# Mutating a minibinder against ribosomal protein uL23

Our starting design is a 64-residue minibinder that lays its second helix across bacterial large ribosomal subunit protein uL23, with a little support from its first helix. Every structure and binding effect here is inferred by computation, not observed.

Target sequence: MKDYRDIILRPVITEKSMKLMADDNKVTFKVAPTANKIEVRNAVEKLFNVKVTNVNILNTADKKKRVGRHTGVVRGFKKAVVTLAEGSSINLFGEE

Starting design: QNAEKEIEEAVKIHEKELEKLEKKGEKSEKMIKALRIYFRIYLKIILEKMIKELEKKKKKKKNQ

Predicted structure:
């Protein structure tokens, strides 16, 4: 049974995702592998008290990576790019 | 605990990305603001997971 707090795993913080937020009011998250658009939308709205207009879901591929003398696998993850409604923004721990 | 490691990771990511922005020039005030918002988002997610874990612990103690 999934709790909405289990849908959103962590933000994806990169130069690209920061540009998307700054320019397009889009927030990028790593989400549970079983999450769908409806679950992600609901979780973001509840966690951050915002209105979501769109969710795009992407799956990243697994990649092989050498760690020392061993070969490991960097598992892919499900990424969601969430578009916030105009005039809606995430305001946490900010000026009350 | 697991929350402490997540907070350390969030701080590490924040410091690393801030350093990258400073190297590229600090003309992008919007990028620095975005990074700050993302850090707060990360902390909020960690906090909510901690609250959920505390709720689980209380439930387990009651059922013993």
């Amino acid at each position: 049974m999934k709790d909405y707090r289990d849908i959103i795993l962590r933000p994806v913080i990169t130069e690209k995702s920061m540009k998307l937020m700054a320019d397009d009011n889009k927030v990028t998250f790593k989400v549970a592998p079983t999450a769908n658009k409806i679950e992600v939308r609901n979780a973001v709205e509840k966690l951050f008290n915002v209105k979501v207009t769109n969710v795009n879901i992407l799956n990243t591929a697994d990649k092989k990576k050498r760690v020392g003398r061993h070969t490991g696998v960097v598992r892919g993850f499900k990424k969601a790019v969430v578009t916030l409604a105009e005039g809606s923004s995430i305001n946490l721990f900010g000026e009350e | 605990q697991n929350a402490e490691k997540e907070i350390e990771e969030a701080v590490k990511i924040h410091e690393k990305e801030l350093e990258k922005l400073e190297k590229k020039g600090e003309k992008s005030e919007k990028m620095i603001k975005a990074l700050r918002i993302y850090f707060r988002i990360y902390l909020k997610i960690i906090l909510e997971k901690m609250i959920k874990e505390l709720e689980k612990k209380k439930k387990k103690k009651k059922n013993q």

At the centre, binder Tyr38, Ile41 and Ile45 cover a largely nonpolar surface that includes target Pro11, Met21, Phe29 and Phe48. At the edges, binder Lys24, Lys52 and Glu55 form salt bridges with target Glu15, Asp6 and Arg5, respectively.

Each trial mutates the running best, initially this design. Residues are the binder's unless assigned to the target.

## Trial 1: leucine in place of Lys52

Lys52 lies against target Asp3 and Arg5 while pairing with Asp6. What would you anticipate from leucine?

Result: Essentially no predicted change. Leucine keeps target Asp3 and Arg5 but loses the salt bridge. Lys49 finds new backbone hydrogen bonds, which may compensate.

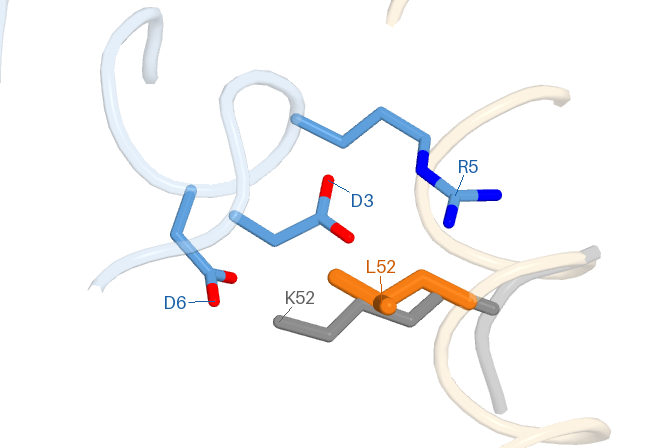
Leucine (orange) in place of Lys52 (gray), with target Asp3, Arg5 and Asp6 (blue). Here and below, any dashes link polar atoms that lie close in one sampled model; only those that persist from model to model count as bonds in the text.

## Trial 2: valine in place of Ile13, leucine in place of Lys52

Binder Ile13 touches the target's own Ile13, and Lys52 pairs with target Asp6. If we can afford only improvements, does this pair qualify?

Result: No; predicted binding is flat. Valine preserves the nonpolar contact, and the lost salt bridge again seems dispensable.

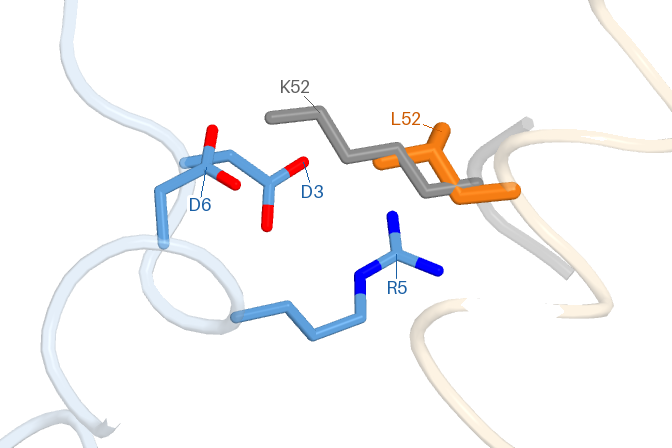
Leucine in place of Lys52, with target Asp3, Arg5 and Asp6.

## Trial 3: aspartate in place of Tyr42

Tyr42 rests on target Arg10 and Pro11. Is aspartate favourable or unfavourable?

Result: Neither; the prediction is neutral. Aspartate still touches target Pro11 and forms a salt bridge with Arg10, perhaps offsetting the missing ring.

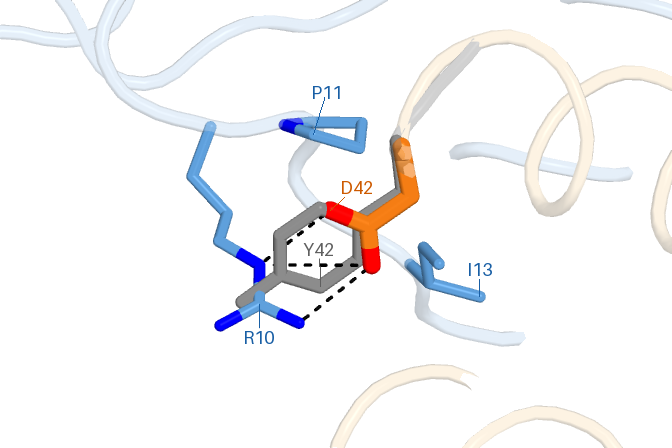
Aspartate in place of Tyr42, with target Arg10, Pro11 and Ile13.

## Trial 4: methionine in place of Arg40, tryptophan in place of Tyr42, leucine in place of Lys59

Arg40 touches target Leu92 and Phe93, hydrogen-bonding to the former's backbone. Tyr42 covers target Arg10 and Pro11; Lys59 has no steady partner. What happens to affinity?

Result: Predicted affinity holds steady. Tryptophan also reaches target Ile13, and Glu9 pairs with target Arg10, but methionine loses the hydrogen bond. These effects may cancel.

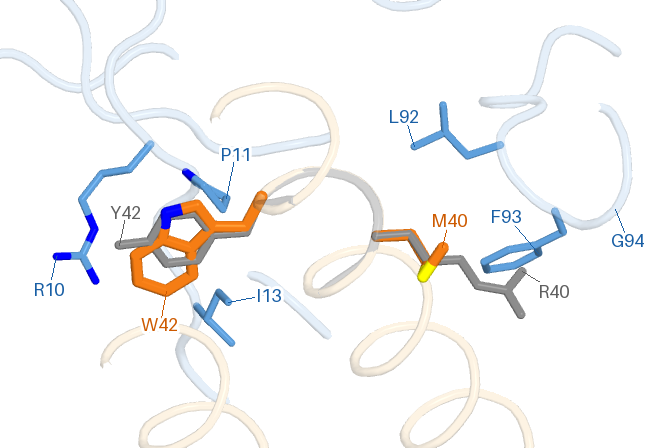
Tryptophan and methionine in place of Tyr42 and Arg40, with target Arg10, Ile13 and Leu92.

## Trial 5: methionine in place of Arg40, histidine in place of Tyr42

Arg40 meets target Leu92 and Phe93; Tyr42 meets target Arg10 and Pro11. What do you expect with this smaller ring?

Result: Computed binding stays about level. Methionine retains the packing without the hydrogen bond, and histidine touches only target Pro11. Glu9 picks up target Arg10, possibly compensating.

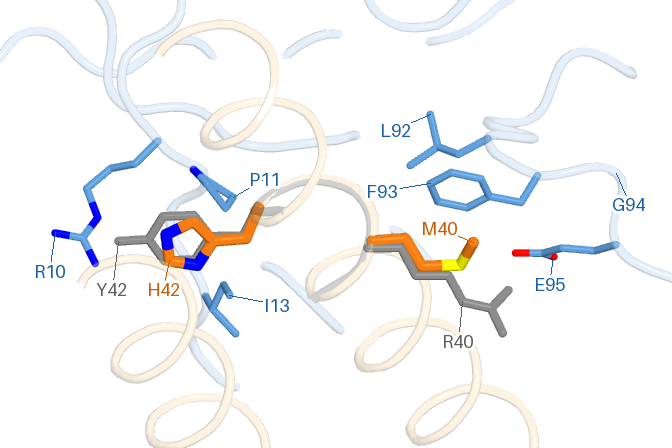
Methionine and histidine in place of Arg40 and Tyr42, with target Pro11, Leu92 and Phe93.

## Trial 6: valine in place of Ile45

Ile45 nestles among target Ile8, Arg10, Phe29 and Phe48. Does valine earn a place on our budget?

Result: No; modelled binding is flat. The shorter side chain only grazes the target, suggesting that a snug fit here is optional.

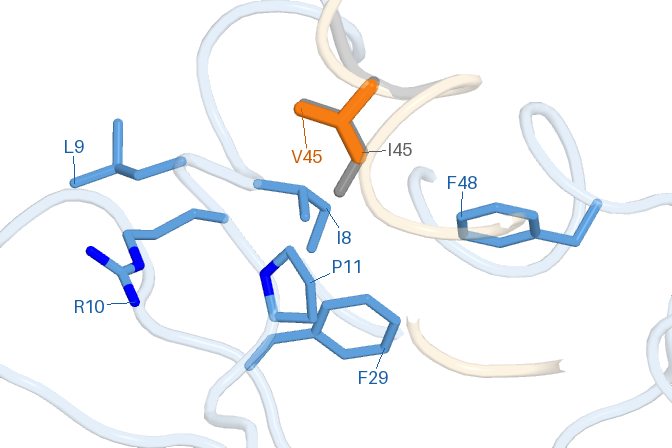
Valine in place of Ile45, with target Ile8, Phe29 and Phe48.

## Trial 7: serine in place of Glu17, lysine in place of Arg40

Glu17 brushes target Ile13, Glu15 and Met18; Arg40 hydrogen-bonds to target Leu92. Favourable or unfavourable?

Result: Neutral, by prediction. Serine skims target Ile13, and lysine lies against target Leu92 and Phe93 without the hydrogen bond, which apparently matters little.

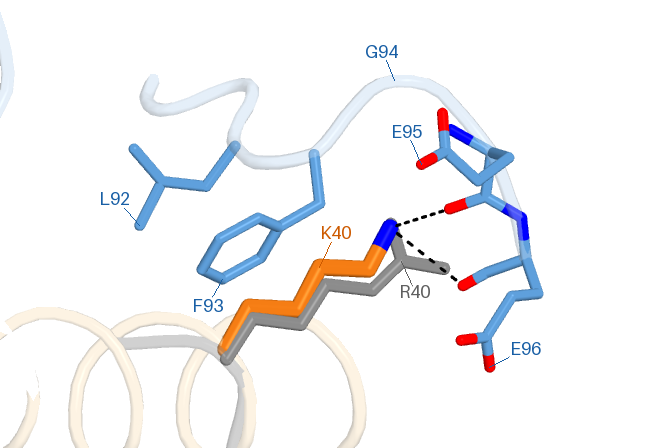
Lysine in place of Arg40, with target Leu92 and Phe93.

## Trial 8: arginine in place of Lys44, serine in place of Ile45, glutamate in place of Lys52

Lys44 touches target Phe48 and Leu92, Ile45 sits on the nonpolar patch, and Lys52 pairs with target Asp6. Where does affinity go?

Result: Computed affinity holds. Serine loses most of the packing, and glutamate approaches the like-charged target Asp3 and Asp6. Arginine's hydrogen bond to target Leu47's backbone and Glu9's pairing with target Arg10 may offset this.

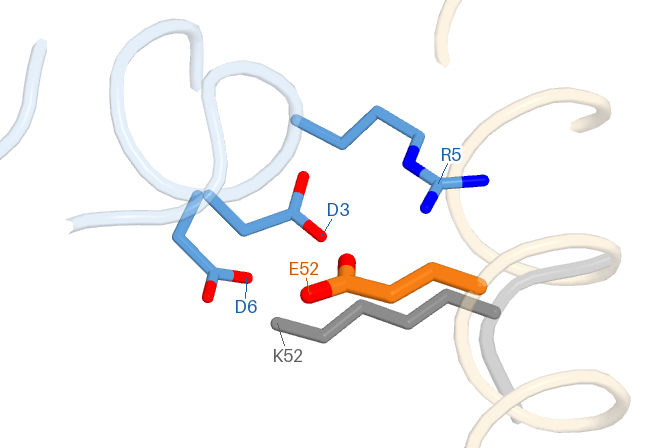
Glutamate in place of Lys52, with target Asp3, Arg5 and Asp6.

## Trial 9: phenylalanine in place of Lys24, methionine in place of both Leu35 and Arg40

Lys24 pairs with target Glu15, Leu35 touches target Met18, and Arg40 meets target Leu92 and Phe93. What would you anticipate?

Result: A predicted decline. Both methionines keep their packing partners, but phenylalanine cannot form the salt bridge. Since Met40 is tolerated in other trials, that lost bridge is a plausible cause, though unisolated.

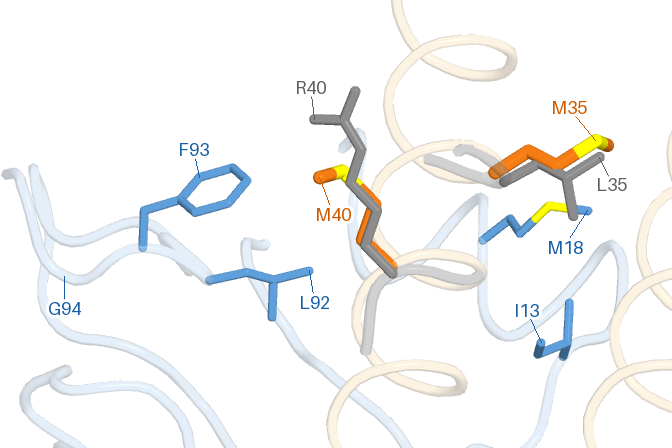
Methionines in place of Arg40 and Leu35, with target Met18, Leu92 and Phe93.

## Trial 10: leucine in place of both Ile37 and Lys52, glutamine in place of Lys49

Ile37 touches target Met21, Lys49 hydrogen-bonds to target Leu9's backbone, and Lys52 pairs with target Asp6. Is this set worth paying for?

Result: Yes; predicted binding goes up, and all three mutations enter the running best. Leu37 additionally reaches target Ile90, glutamine bonds to the backbone of target Ile8 and Leu9, and Lys56 takes over target Asp6. Leu52 alone is neutral, so the gain probably needs at least one of its companions.

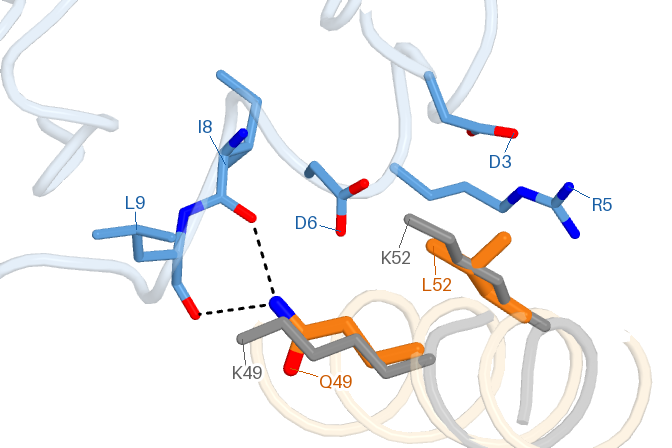
Leucine and glutamine in place of Lys52 and Lys49, with target Asp6, Ile8 and Leu9.

## Trial 11: tryptophan in place of Ala34, tyrosine in place of Arg40

Ala34 sits against target Met18 and Met21; Arg40 now touches target Leu92 and Glu95. Are these rings favourable?

Result: They are predicted to be unfavourable. Tryptophan trades target Met18 for Ala22, and tyrosine keeps only target Leu92. Position 34 may lack room, though either mutation could be responsible.

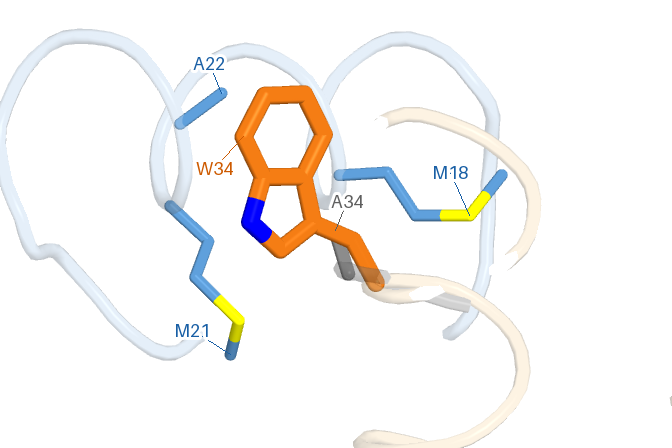
Tryptophan in place of Ala34, with target Met18, Met21 and Ala22.

## Trial 12: phenylalanine in place of Ala3

Ala3, early in the first helix, makes no lasting target contact. What happens to affinity?

Result: Predicted affinity rises, and Phe3 is carried forward. It has no steady target partner either. A like-charge approach between Glu26 and target Glu15 disappears, but the contacts do not clearly explain the gain.

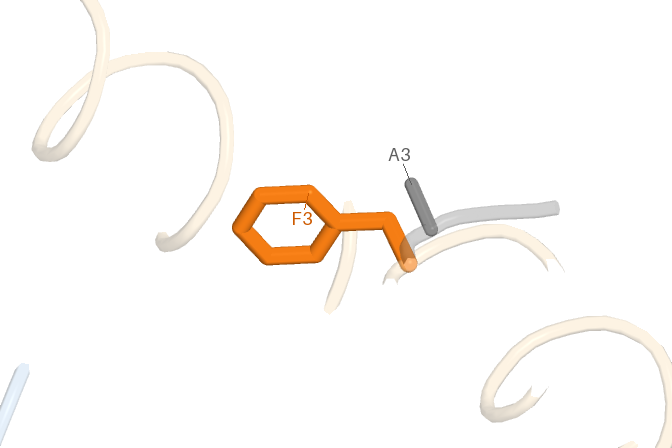
Phenylalanine in place of Ala3, with no target residue close enough to draw.

## Trial 13: alanine in place of Leu35, valine in place of Leu52, leucine in place of Lys56

Leu35 touches target Met18, Leu52 meets target Asp3 and Arg5, and Lys56 pairs with target Asp6. What is your guess?

Result: A computed decline. Alanine scarcely reaches target Met18, valine keeps only target Arg5, and the salt bridge vanishes. Any of these losses could contribute.

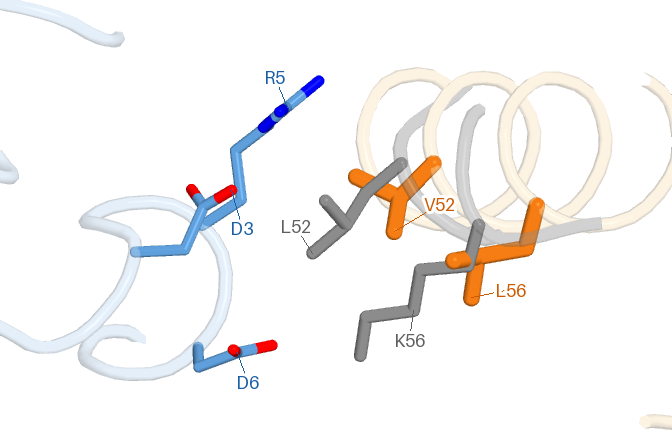
Valine and leucine in place of Leu52 and Lys56, with target Asp3, Arg5 and Asp6.

## Trial 14: phenylalanine in place of Tyr42, isoleucine in place of Leu52

Tyr42 covers target Arg10 and Pro11; Leu52 touches target Asp3 and Arg5. Does this pair merit our budget?

Result: No; predicted binding goes down. Phenylalanine keeps tyrosine's partners, but isoleucine loses target Asp3 and Met31 loses target Glu15, so thinner packing may be the cause.

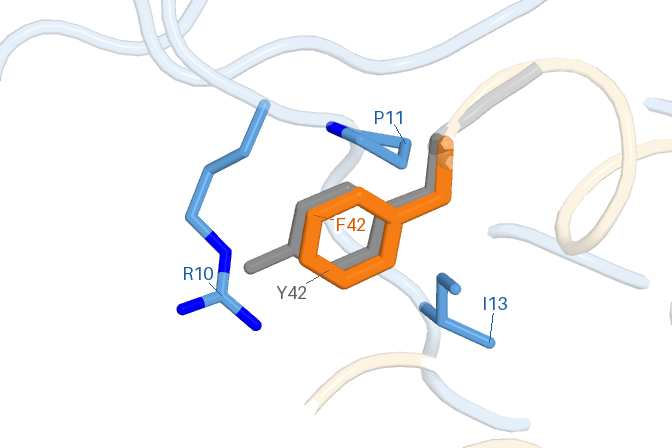
Phenylalanine in place of Tyr42, with target Arg10, Pro11 and Ile13.

## Trial 15: arginine in place of Ile41

Ile41 sits among target Pro11, Phe29, Phe48 and Ile90. Is arginine favourable or unfavourable?

Result: Strongly unfavourable in the prediction. No reliable bound arrangement emerges, so the new contacts are unknown. This nonpolar pocket probably cannot accommodate a long, charged side chain.

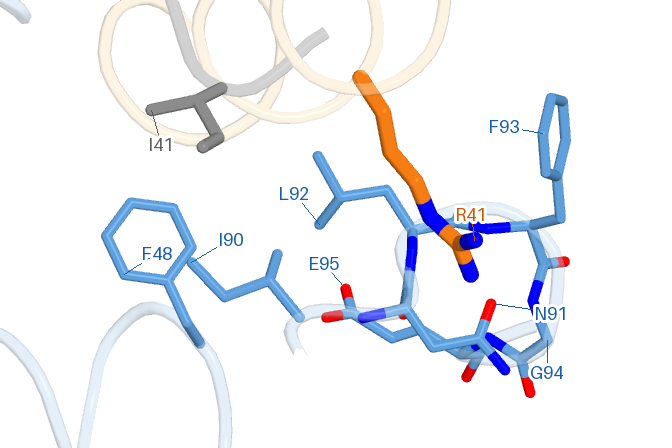
Arginine in place of Ile41, overlaid on the earlier pose, with target Phe48, Ile90 and Leu92.

## Trial 16: glutamine in place of Lys24, methionine in place of Tyr42, isoleucine in place of Glu55

Lys24 and Glu55 pair with target Glu15 and Arg5; Tyr42 covers target Arg10 and Pro11. How does affinity respond?

Result: Predicted affinity falls sharply. Both salt bridges go, and methionine keeps only target Pro11. These losses seem to outweigh a new bridge from Glu48 to target Arg5.

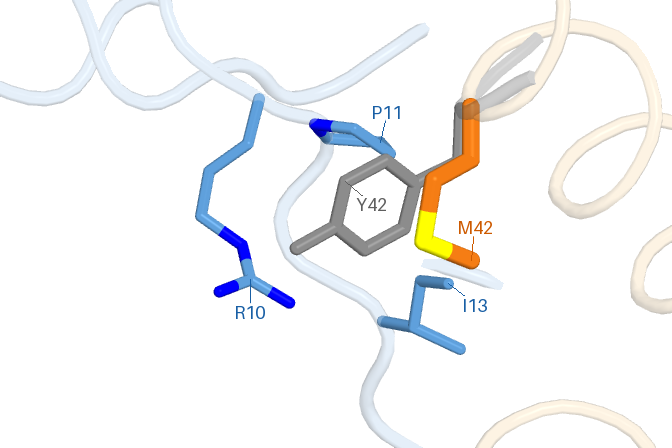
Methionine in place of Tyr42, with target Arg10, Pro11 and Ile13.

## Trial 17: glutamine in place of both Glu6 and Ile41, tryptophan in place of Met31

Glu6 grazes target Arg10, Ile41 fills the nonpolar pocket, and Met31 lies on target Glu15, Met18 and Lys19. What would you anticipate?

Result: A large predicted decline. The binder sits differently, with tryptophan on target Arg5 and neither glutamine in steady contact. Losing Ile41 is a likely cause, though tryptophan's bulk may contribute.

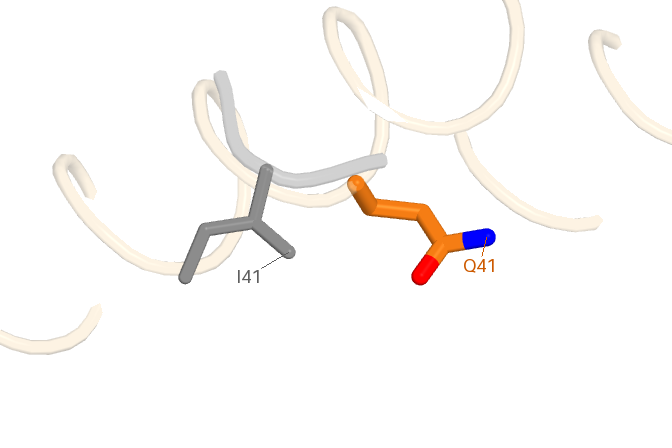
Glutamine in place of Ile41, with the old binder overlaid on the new pose and no target residue close enough to draw.

## Trial 18: tryptophan in place of Tyr42, arginine in place of Lys56

Tyr42 rests on target Arg10 and Pro11; Lys56 pairs with target Asp6. Does this pair qualify for our budget?

Result: It does; predicted binding goes up, and both mutations are kept. Tryptophan adds target Ile13, arginine preserves the salt bridge, Glu9 pairs with target Arg10, and Lys44 reaches target Phe93. Broader packing may help, but neither mutation is tested alone, and Trp42 also appears in neutral trial 4.

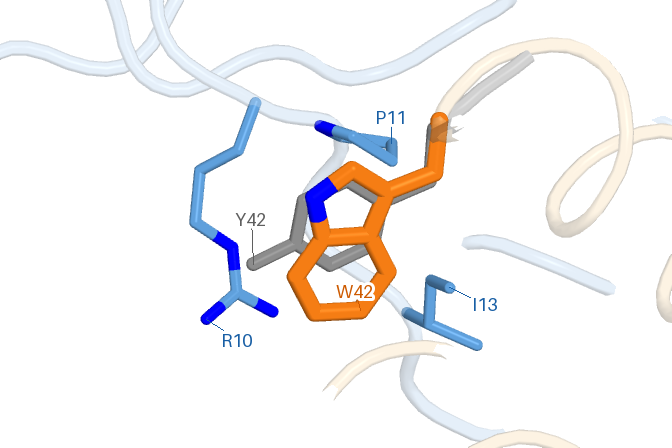
Tryptophan in place of Tyr42, with target Arg10, Pro11 and Ile13.

## What does this target want?

The overall best comes from trial 18, carries Phe3, Leu37, Trp42, Gln49, Leu52 and Arg56, and is predicted to bind far better than the start, with a confidently modelled interface.

Final design: QNFEKEIEEAVKIHEKELEKLEKKGEKSEKMIKALRLYFRIWLKIILEQMILELERKKKKKKNQ

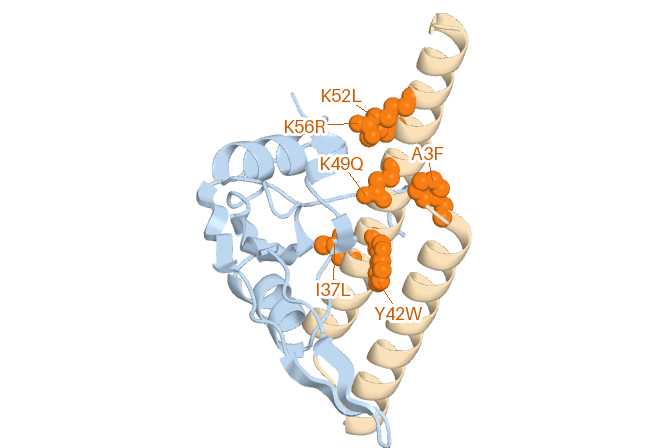
The final complex, with the target pale blue, the binder pale orange and the mutated side chains as orange spheres.

The predictions favour a nonpolar centre, with Ile41 in the pocket around target Phe29 and Phe48. Tyr38, never mutated, packs broadly nearby and hydrogen-bonds to target Thr28's backbone. The favoured combination also has small Ala34 and nonpolar Met31 and Leu35 against target Met18, Leu37 reaching target Ile90, and a broad ring at 42.

Around that centre, they favour complementary charges: positive at 24 and 56 for target Glu15 and Asp6, negative at 9 and 55 for target Arg10 and Arg5. Gln49 supplies backbone hydrogen bonding, and Phe3 helps for unclear reasons. Positions 40 and 45 tolerate several replacements.

Above all, the predictions argue against charge, and probably polarity, at 41. More tentatively, because these mutations come in groups, they disfavour bulk at 34, trimming 35, β-branched residues at 52, and removing the salt bridges at 24, 55 and 56.